# Mutating a minibinder against an SMI1/KNR4 family protein

The target is an SMI1/KNR4 family protein from Actinomycetes, and the sequence used here may be just one domain of it.

Target sequence: MNKANYSERLAPAGLIFLGLMGRESPLVPPTLAALAPGYPPESGAWPRAVVGTDVPDFIAIANAGWFEISLRGGLVVDDREFLVAVEISEGDWWWAHVKLAECWDMMGAGSAAALGTGFGVPDFAMLSLAGDVIVCGTAGGDMIGAVVVNKFHDLTGLRELADWKAGWPGTPQQERHAARRWLESIDH

The binder is a helical miniprotein of 64 residues.

Starting design: MYALIRFLKSLLKGVGDPEYIDGIKDIIDDLEENFHFDSEEDREEFQKFLDEAKEQIDEAEESQ

Structure prediction before any mutation:
Amino acid sequence: MNKANYSERLAPAGLIFLGLMGRESPLVPPTLAALAPGYPPESGAWPRAVVGTDVPDFIAIANAGWFEISLRGGLVVDDREFLVAVEISEGDWWWAHVKLAECWDMMGAGSAAALGTGFGVPDFAMLSLAGDVIVCGTAGGDMIGAVVVNKFHDLTGLRELADWKAGWPGTPQQERHAARRWLESIDH
Amino acid sequence: MYALIRFLKSLLKGVGDPEYIDGIKDIIDDLEENFHFDSEEDREEFQKFLDEAKEQIDEAEESQ
Repeated sequence: MNKANYSERLAPAGLIFLGLMGRESPLVPPTLAALAPGYPPESGAWPRAVVGTDVPDFIAIANAGWFEISLRGGLVVDDREFLVAVEISEGDWWWAHVKLAECWDMMGAGSAAALGTGFGVPDFAMLSLAGDVIVCGTAGGDMIGAVVVNKFHDLTGLRELADWKAGWPGTPQQERHAARRWLESIDH
Repeated sequence: MYALIRFLKSLLKGVGDPEYIDGIKDIIDDLEENFHFDSEEDREEFQKFLDEAKEQIDEAEESQ
């Protein structure tokens, strides 16, 4: 399976692959984490750092924006380690544990490679090691950037999608179990 | 937007099971009403896939 070379896939972004998280971890499934920005908080909008693609040096500006909101939001902390969604096999996504190298590029080289998911634009989902902060890449026709989502356990829409995914026998077994474990972890 | 399309494709794998079709329709209605898009272009592209999904659902219901 060509997906087993995660180090090579993540290297263009400047992400050092440290291993896959255990599937039994009670973490929000990556496919649901990627949808969290579509459910805005009651109090307004999720923090964003975006730049128009017509702005000079927009890749560098977008990268700086990603780093700034990732520090402020708590994705990147002192150890520079976090989780990034990777496709294990077709349609099967999980969390890769990574470390941010000194030289990195999420919005340019990273999004041209694995972080763009084949579309060449920021289409990544990241999760703090504690499992409580999501950072997603975002792109429109004329902008790119990143969005920070926290307190996503309170998002009713997201929880409803997880509940459906956990209960449907047609969902691959590992995805059903992951969704159920996450819901149980937040229900006490 | 691409994450939402991937989710929709996963959802549609259940359309052949009459026990789950109503749940799938409910989720599709909820996404159509409540999901916020960054741009009208993204919403229009999603609606295109949504319309195709609704046709698949109709065909599946006609079969069973």

The site spans helices, strands and loops. On the target, one helical stretch supplies L35 and G38, followed by Y39 and P40, while another supplies L161, W164 and K165, followed by a loop bearing W168. The charged target residues R48 and D123 and a strand and loop running from T138 to M143 also belong to the site. The starting binder meets this surface with its first two helices and the loop after them.

All the structures and outcomes described here are predicted by a model, and none has been measured in an experiment.

## Step 1: H36V

In the starting design, binder loop residue H36 rests on target P40 and makes a backbone-to-backbone hydrogen bond with target G38. With valine in its place, the modelled interaction is about as strong as before, and the mutation is not kept.

V36 preserves both contacts, although binder F7 loses touch with target K165 and binder K13 with target W168. A backbone hydrogen bond needs no particular side chain, which probably explains the tolerance.

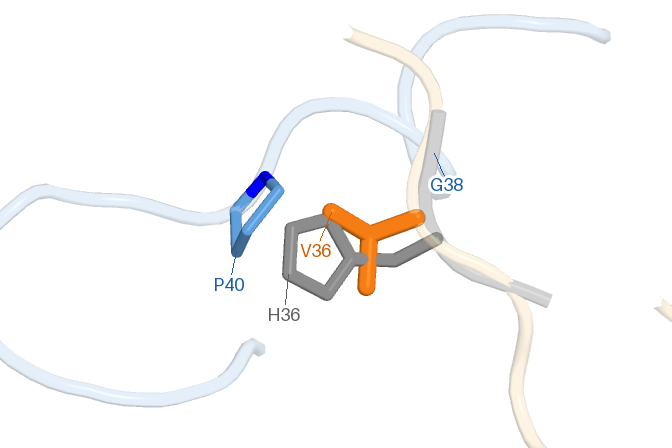
H36V beside target G38 and P40, with the old side chain gray, the new one orange and the target's residues blue. Throughout, dashed lines are the polar contacts of just the one model drawn; the text goes by what most predictions agree on, which may be fewer bonds.

## Step 2: M1F

The binder's first residue, M1, has no lasting contact with the target. Changing it to phenylalanine weakens predicted binding, so the starting design stands.

The ring finds no partner either. Meanwhile binder A3 leaves target A34, and binder F7 leaves target K165. The first helix may sit slightly differently, but nothing at position 1 itself explains the result.

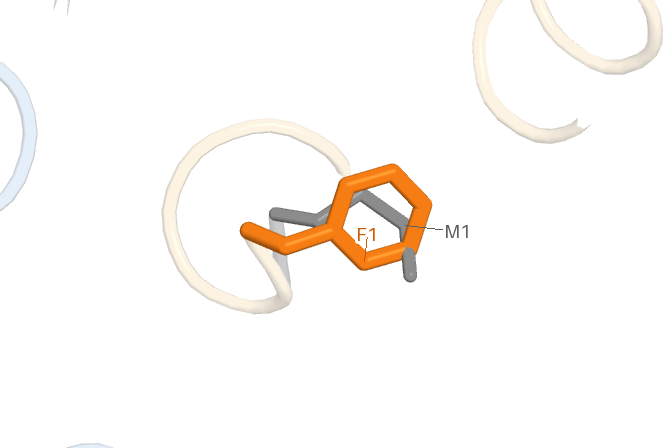
M1F, with no target residue near enough to be drawn.

## Step 3: Y2P + S39F

Binder Y2, at the start of the first helix, lies against target F119 and D123, while binder loop residue S39 makes no steady contact. The modelled interaction gets stronger, and this becomes the best design so far.

P2 retains only the contact with D123, but binder F39 now reaches target A139, G140 and M143. Binder A3 loses target A34, and binder D38 loses its hydrogen bond to target T138. Alanine and glycine leave room for a ring to approach the backbone, and methionine offers a nonpolar partner. That makes F39 a plausible source of the gain, though proline also suits the start of a helix and the mutations are not separated.

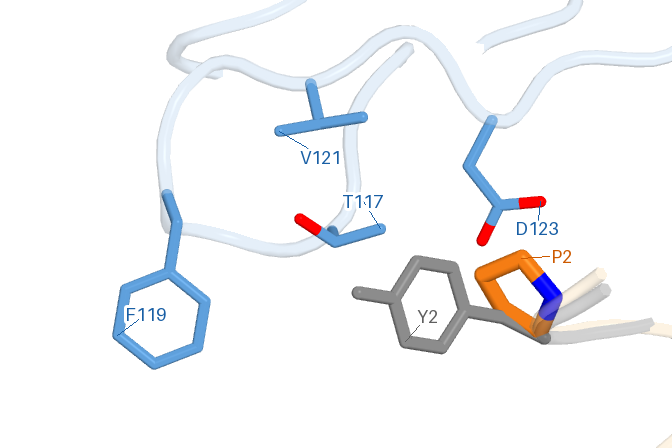
Y2P with target T117, F119, V121 and D123.

## Step 4: F35Y

Binder F35, in the loop after the second helix, nestles against target L35, G38 and Y39. Tyrosine makes the design more likely to bind, by the model, and joins the best design so far.

Y35 holds the same neighbours and adds a hydrogen bond to the backbone of target L35. Nearby, binder D38 now lies against target R48, while binder F39 slips off target A139. This single mutation adds only a hydroxyl group, so the likely benefit is a new polar anchor with the ring's packing intact.

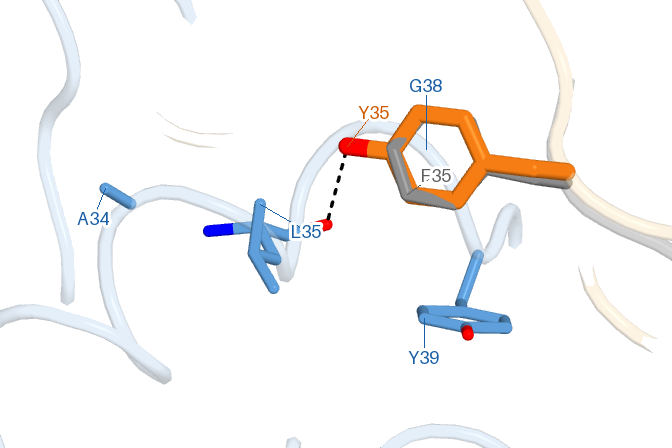
F35Y with target A34, L35, G38 and Y39.

## Step 5: G14F + Y35H + D38E

Binder G14 only grazes target W168. Binder Y35 has its ring contacts and its hydrogen bond to target L35, and binder D38 forms a salt bridge with target R48. Predicted binding is weaker with these mutations, and none is carried forward.

F14 settles against W168 and E38 maintains the salt bridge. H35 still touches target G38 and Y39 but loses L35, hydrogen bond included. Elsewhere, the binder's first helix gains contacts with target T117, F119 and W164, while binder I24 loses W164. The shorter histidine is a reasonable suspect, although it is not tested alone.

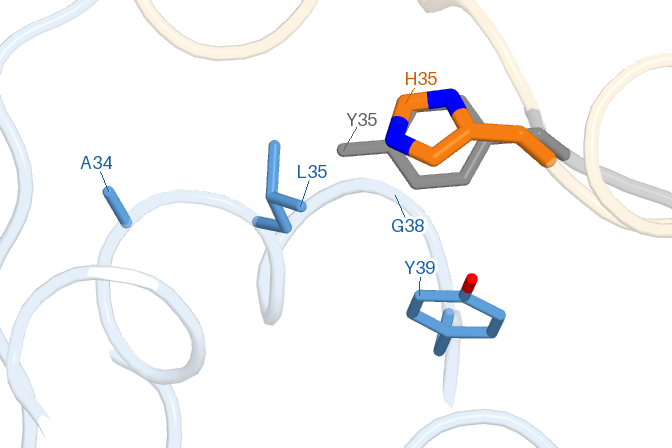
Y35H with target A34, L35, G38 and Y39.

## Step 6: D30F

On the binder's second helix, D30 sits close to target E160, which carries the same negative charge. With phenylalanine there, the modelled interaction gets weaker, and the mutation is dropped.

F30 removes the charge pairing and lies against target Y39, G157 and E160. Binder I24 shifts from target W164 to W168, binder L11 also reaches W168, and the backbone of binder G23 hydrogen-bonds to W164. These mostly favorable-looking changes do not explain the decline, a reminder that added contact need not mean a better fit.

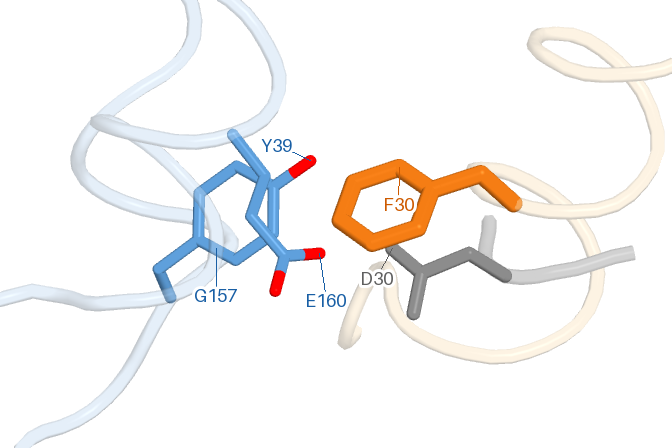
D30F with target Y39, G157 and E160.

## Step 7: D30G + Y35H

Binder D30 is still near target E160, and binder Y35 is still anchored to target L35 beside G38 and Y39. By the model, this pair of mutations leaves the design less likely to bind, so it is set aside.

G30 makes no steady contact, H35 again loses L35, and binder I27 picks up target L161. Both designs containing H35 lose the same anchor, which strengthens the case for tyrosine. Glycine may also destabilize the helix, so the blame cannot be assigned cleanly.

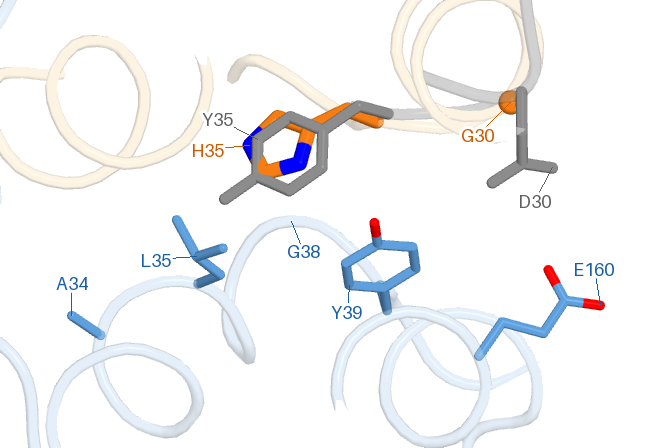
Y35H and D30G with target A34, L35, G38, Y39 and E160.

## Step 8: R6G + F39L

In the best design so far, binder R6 leans on target W93, and binder F39 covers target G140, G141 and M143. Predicted binding becomes much weaker, and both mutations are discarded.

G6 has no steady partner, while L39 keeps G140 and M143 but misses G141. Replacing arginine with glycine strips away a long side chain and may loosen the first helix. Leucine may also cover the flat glycine surface less well than a ring does. Either or both could account for the large drop.

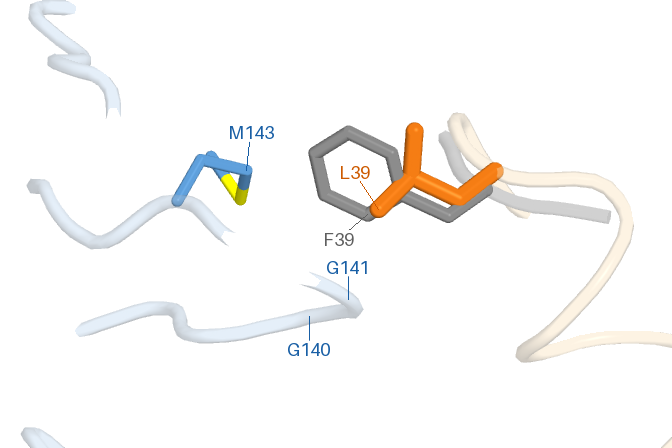
F39L with target G140, G141 and M143.

## Step 9: S10E + G14V + E41N

Binder S10 brushes target W164 and W168, and binder G14 brushes W168. On the third helix, binder E41 touches target G141 and hydrogen-bonds to its backbone. The modelled interaction gets far weaker, leaving the best design so far unchanged.

The binder adopts a different pose. V14 lies against W168, but neither E10 nor N41 holds a steady contact. Larger side chains beside the tryptophans may crowd the original arrangement, and the lost hydrogen bond may contribute. With the whole binder displaced, individual effects are hard to read.

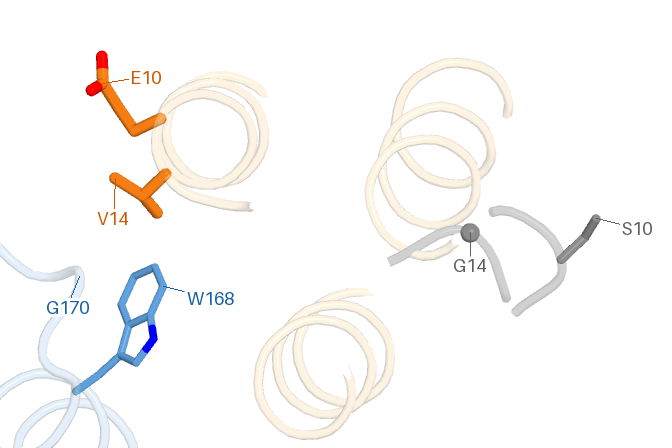
G14V and S10E near target W168 and G170, with the old binder laid onto the new pose.

## Step 10: P2E + I27L + F39S

Binder P2 contacts target D123, binder I27 rests on target W164, and binder F39 spans target G140, G141 and M143. The resulting design is less likely to bind, by the model, and is not kept.

L27 stays on W164, and binder L11 gains target W168. E2 hardly reaches D123, whose charge it shares, while S39 only skims the glycines and loses M143. Undoing the packing gained in step 3 probably costs something, though the other mutations could share responsibility.

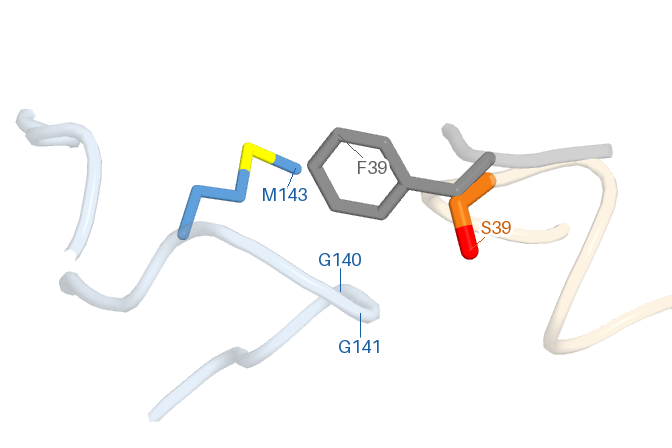
F39S with target G140, G141 and M143.

## Step 11: Y20L + I27M + H36V

Binder Y20, on the second helix, lies against target W168 and P169. Binder I27 touches target W164, and binder H36 meets target G38 and P40. Predicted binding is stronger, and all three mutations enter the best design so far.

L20 retains its neighbours, adds target G170 and makes a backbone hydrogen bond to W168. M27 reaches target L161 as well as W164, while V36 keeps the existing contacts. Binder P2 gains target F119, binder R6 hydrogen-bonds to target T117, and binder F7 gains W164 as binder I24 leaves it. Binder D30 is no longer close to target E160.

A smaller residue at 20 and a flexible one at 27 may let the helix settle more snugly. H36V made little difference alone in step 1, which points toward the other two without distinguishing between them.

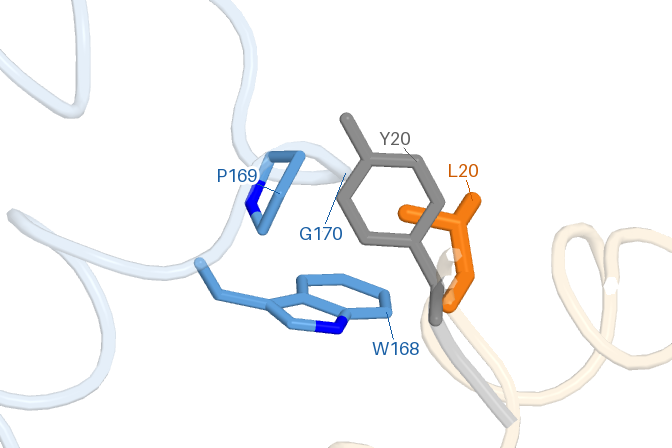
Y20L with target W168, P169 and G170, showing the old binder laid onto the new pose.

## Step 12: D30F + L31Q

Binder D30 now has no steady contact, and its neighbour L31 only just reaches target Y39. The modelled interaction is essentially unchanged, so the step 11 design stays.

F30 lies against target Y39, G157 and E160, and Q31 hydrogen-bonds to that same tyrosine. Binder G23 gains a backbone hydrogen bond to target W164, and binder E41 touches target G141. However, binder Y35 loses its hydrogen bonds to the backbone of target L35 and G38. The gains and losses may roughly cancel.

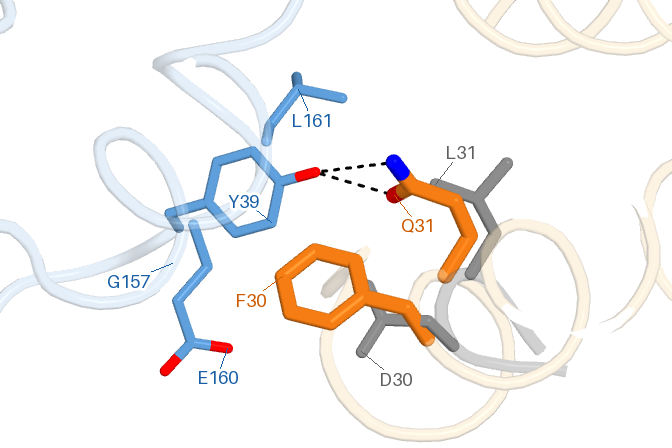
D30F and L31Q with target Y39, G157, E160 and L161.

## Step 13: M1F + L31Q

Binder M1 remains free of steady contacts, and binder L31 grazes target Y39. Together these mutations weaken predicted binding, and neither is retained.

F1 again finds nothing, while Q31 again hydrogen-bonds to Y39. Binder A3 regains target A34, but binder F7 loses target K165, and the hydrogen bonds from binder L20 to target W168 and from binder Y35 to target L35 disappear. M1F was already unfavorable alone. Both Q31 designs also disturb binder Y35, suggesting that the new hydrogen bond competes with an established one.

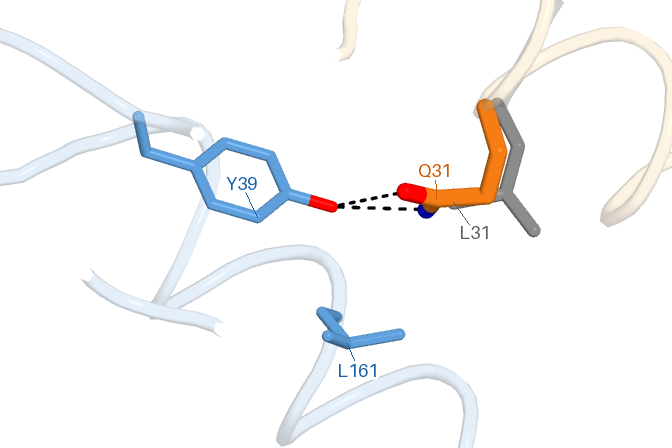
L31Q with target Y39 and L161.

## Step 14: F7E

Binder F7, on the first helix, sits among target L35, L161, W164 and K165. Glutamate makes binding less likely, by the model, and the phenylalanine stays.

The pose changes. E7 still touches L35 and forms a salt bridge with K165, but it loses L161 and W164 and approaches the like charge of target E175. A salt bridge is apparently a poor exchange for a ring filling this largely hydrophobic patch.

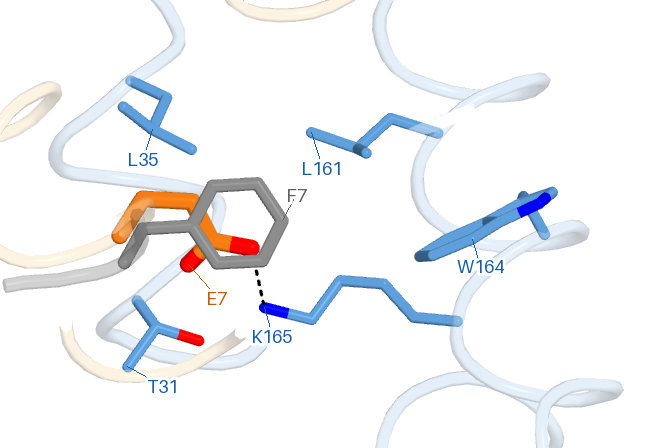
F7E with target T31, L35, L161, W164 and K165.

## Step 15: G14K + D30F + E41S

Binder G14 and D30 have no steady contacts, and binder E41 makes only glancing contact with target G141. Predicted binding stays about the same, and the mutations are not adopted.

K14 lies along target W168 and hydrogen-bonds to the backbone of target G170. F30 again meets target Y39, G157 and E160, binder G23 again bonds through its backbone to target W164, and S41 remains marginal. The contacts do not explain why these additions bring no net gain.

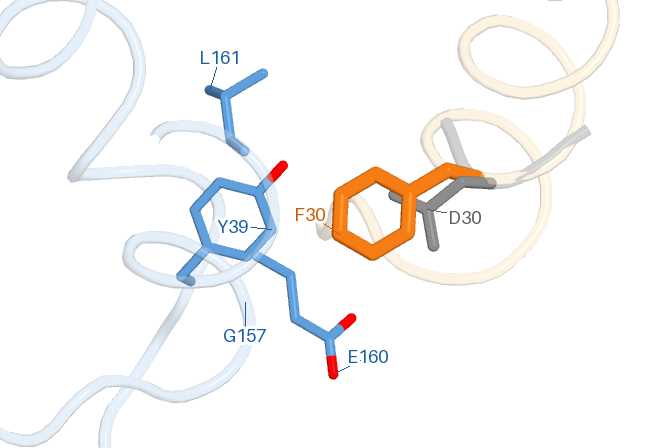
D30F with target Y39, G157, E160 and L161.

## The final design

The overall best is the step 11 design, carrying Y2P + Y20L + I27M + F35Y + H36V + S39F. Its predicted binding is much stronger than that of the starting design, and the model is confident in its interface.

Final design: MPALIRFLKSLLKGVGDPELIDGIKDMIDDLEENYVFDFEEDREEFQKFLDEAKEQIDEAEESQ

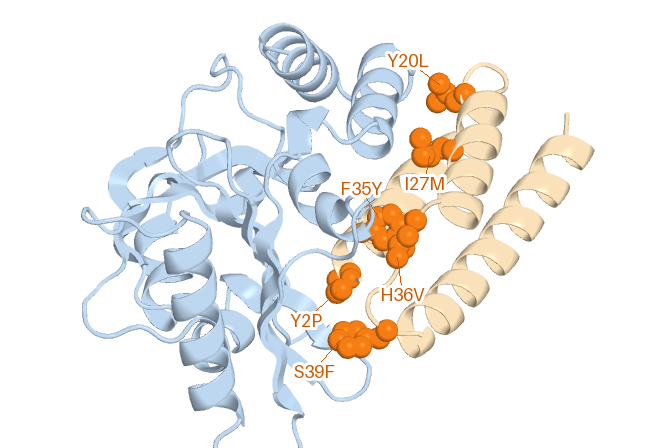
The whole final complex, with the target pale blue, the binder pale orange and side chains that differ from the start shown as orange spheres.

## What this target wants from a binder

The predictions favor hydrophobic coverage of target L35, L161, W164 and W168. Binder F7 is central, supported by L4, L11 and I24. Leucine at binder position 20 and methionine at 27 are favored in combination, extending that coverage to target G170 and L161.

In the binder's loop, the clearest preference is tyrosine at 35, which combines ring packing with hydrogen bonds to the target backbone. Phenylalanine at 39 appears to suit target G140 and M143, although it is never changed alone. Position 36 bonds through its backbone and accepts histidine or valine. Polar support comes from binder D38 pairing with target R48, and from binder R6 engaging target T117 and D123, beside binder P2.

The predictions argue against a negative charge at binder position 7 and phenylalanine at 1. Less directly, they discourage glycine at 6, histidine at 35 and smaller residues at 39. Larger side chains at 14 and 30, or glutamine at 31, add contacts without improving any design that contains them, so the model favors preserving the established packing and backbone hydrogen bonds over simply touching more of the target.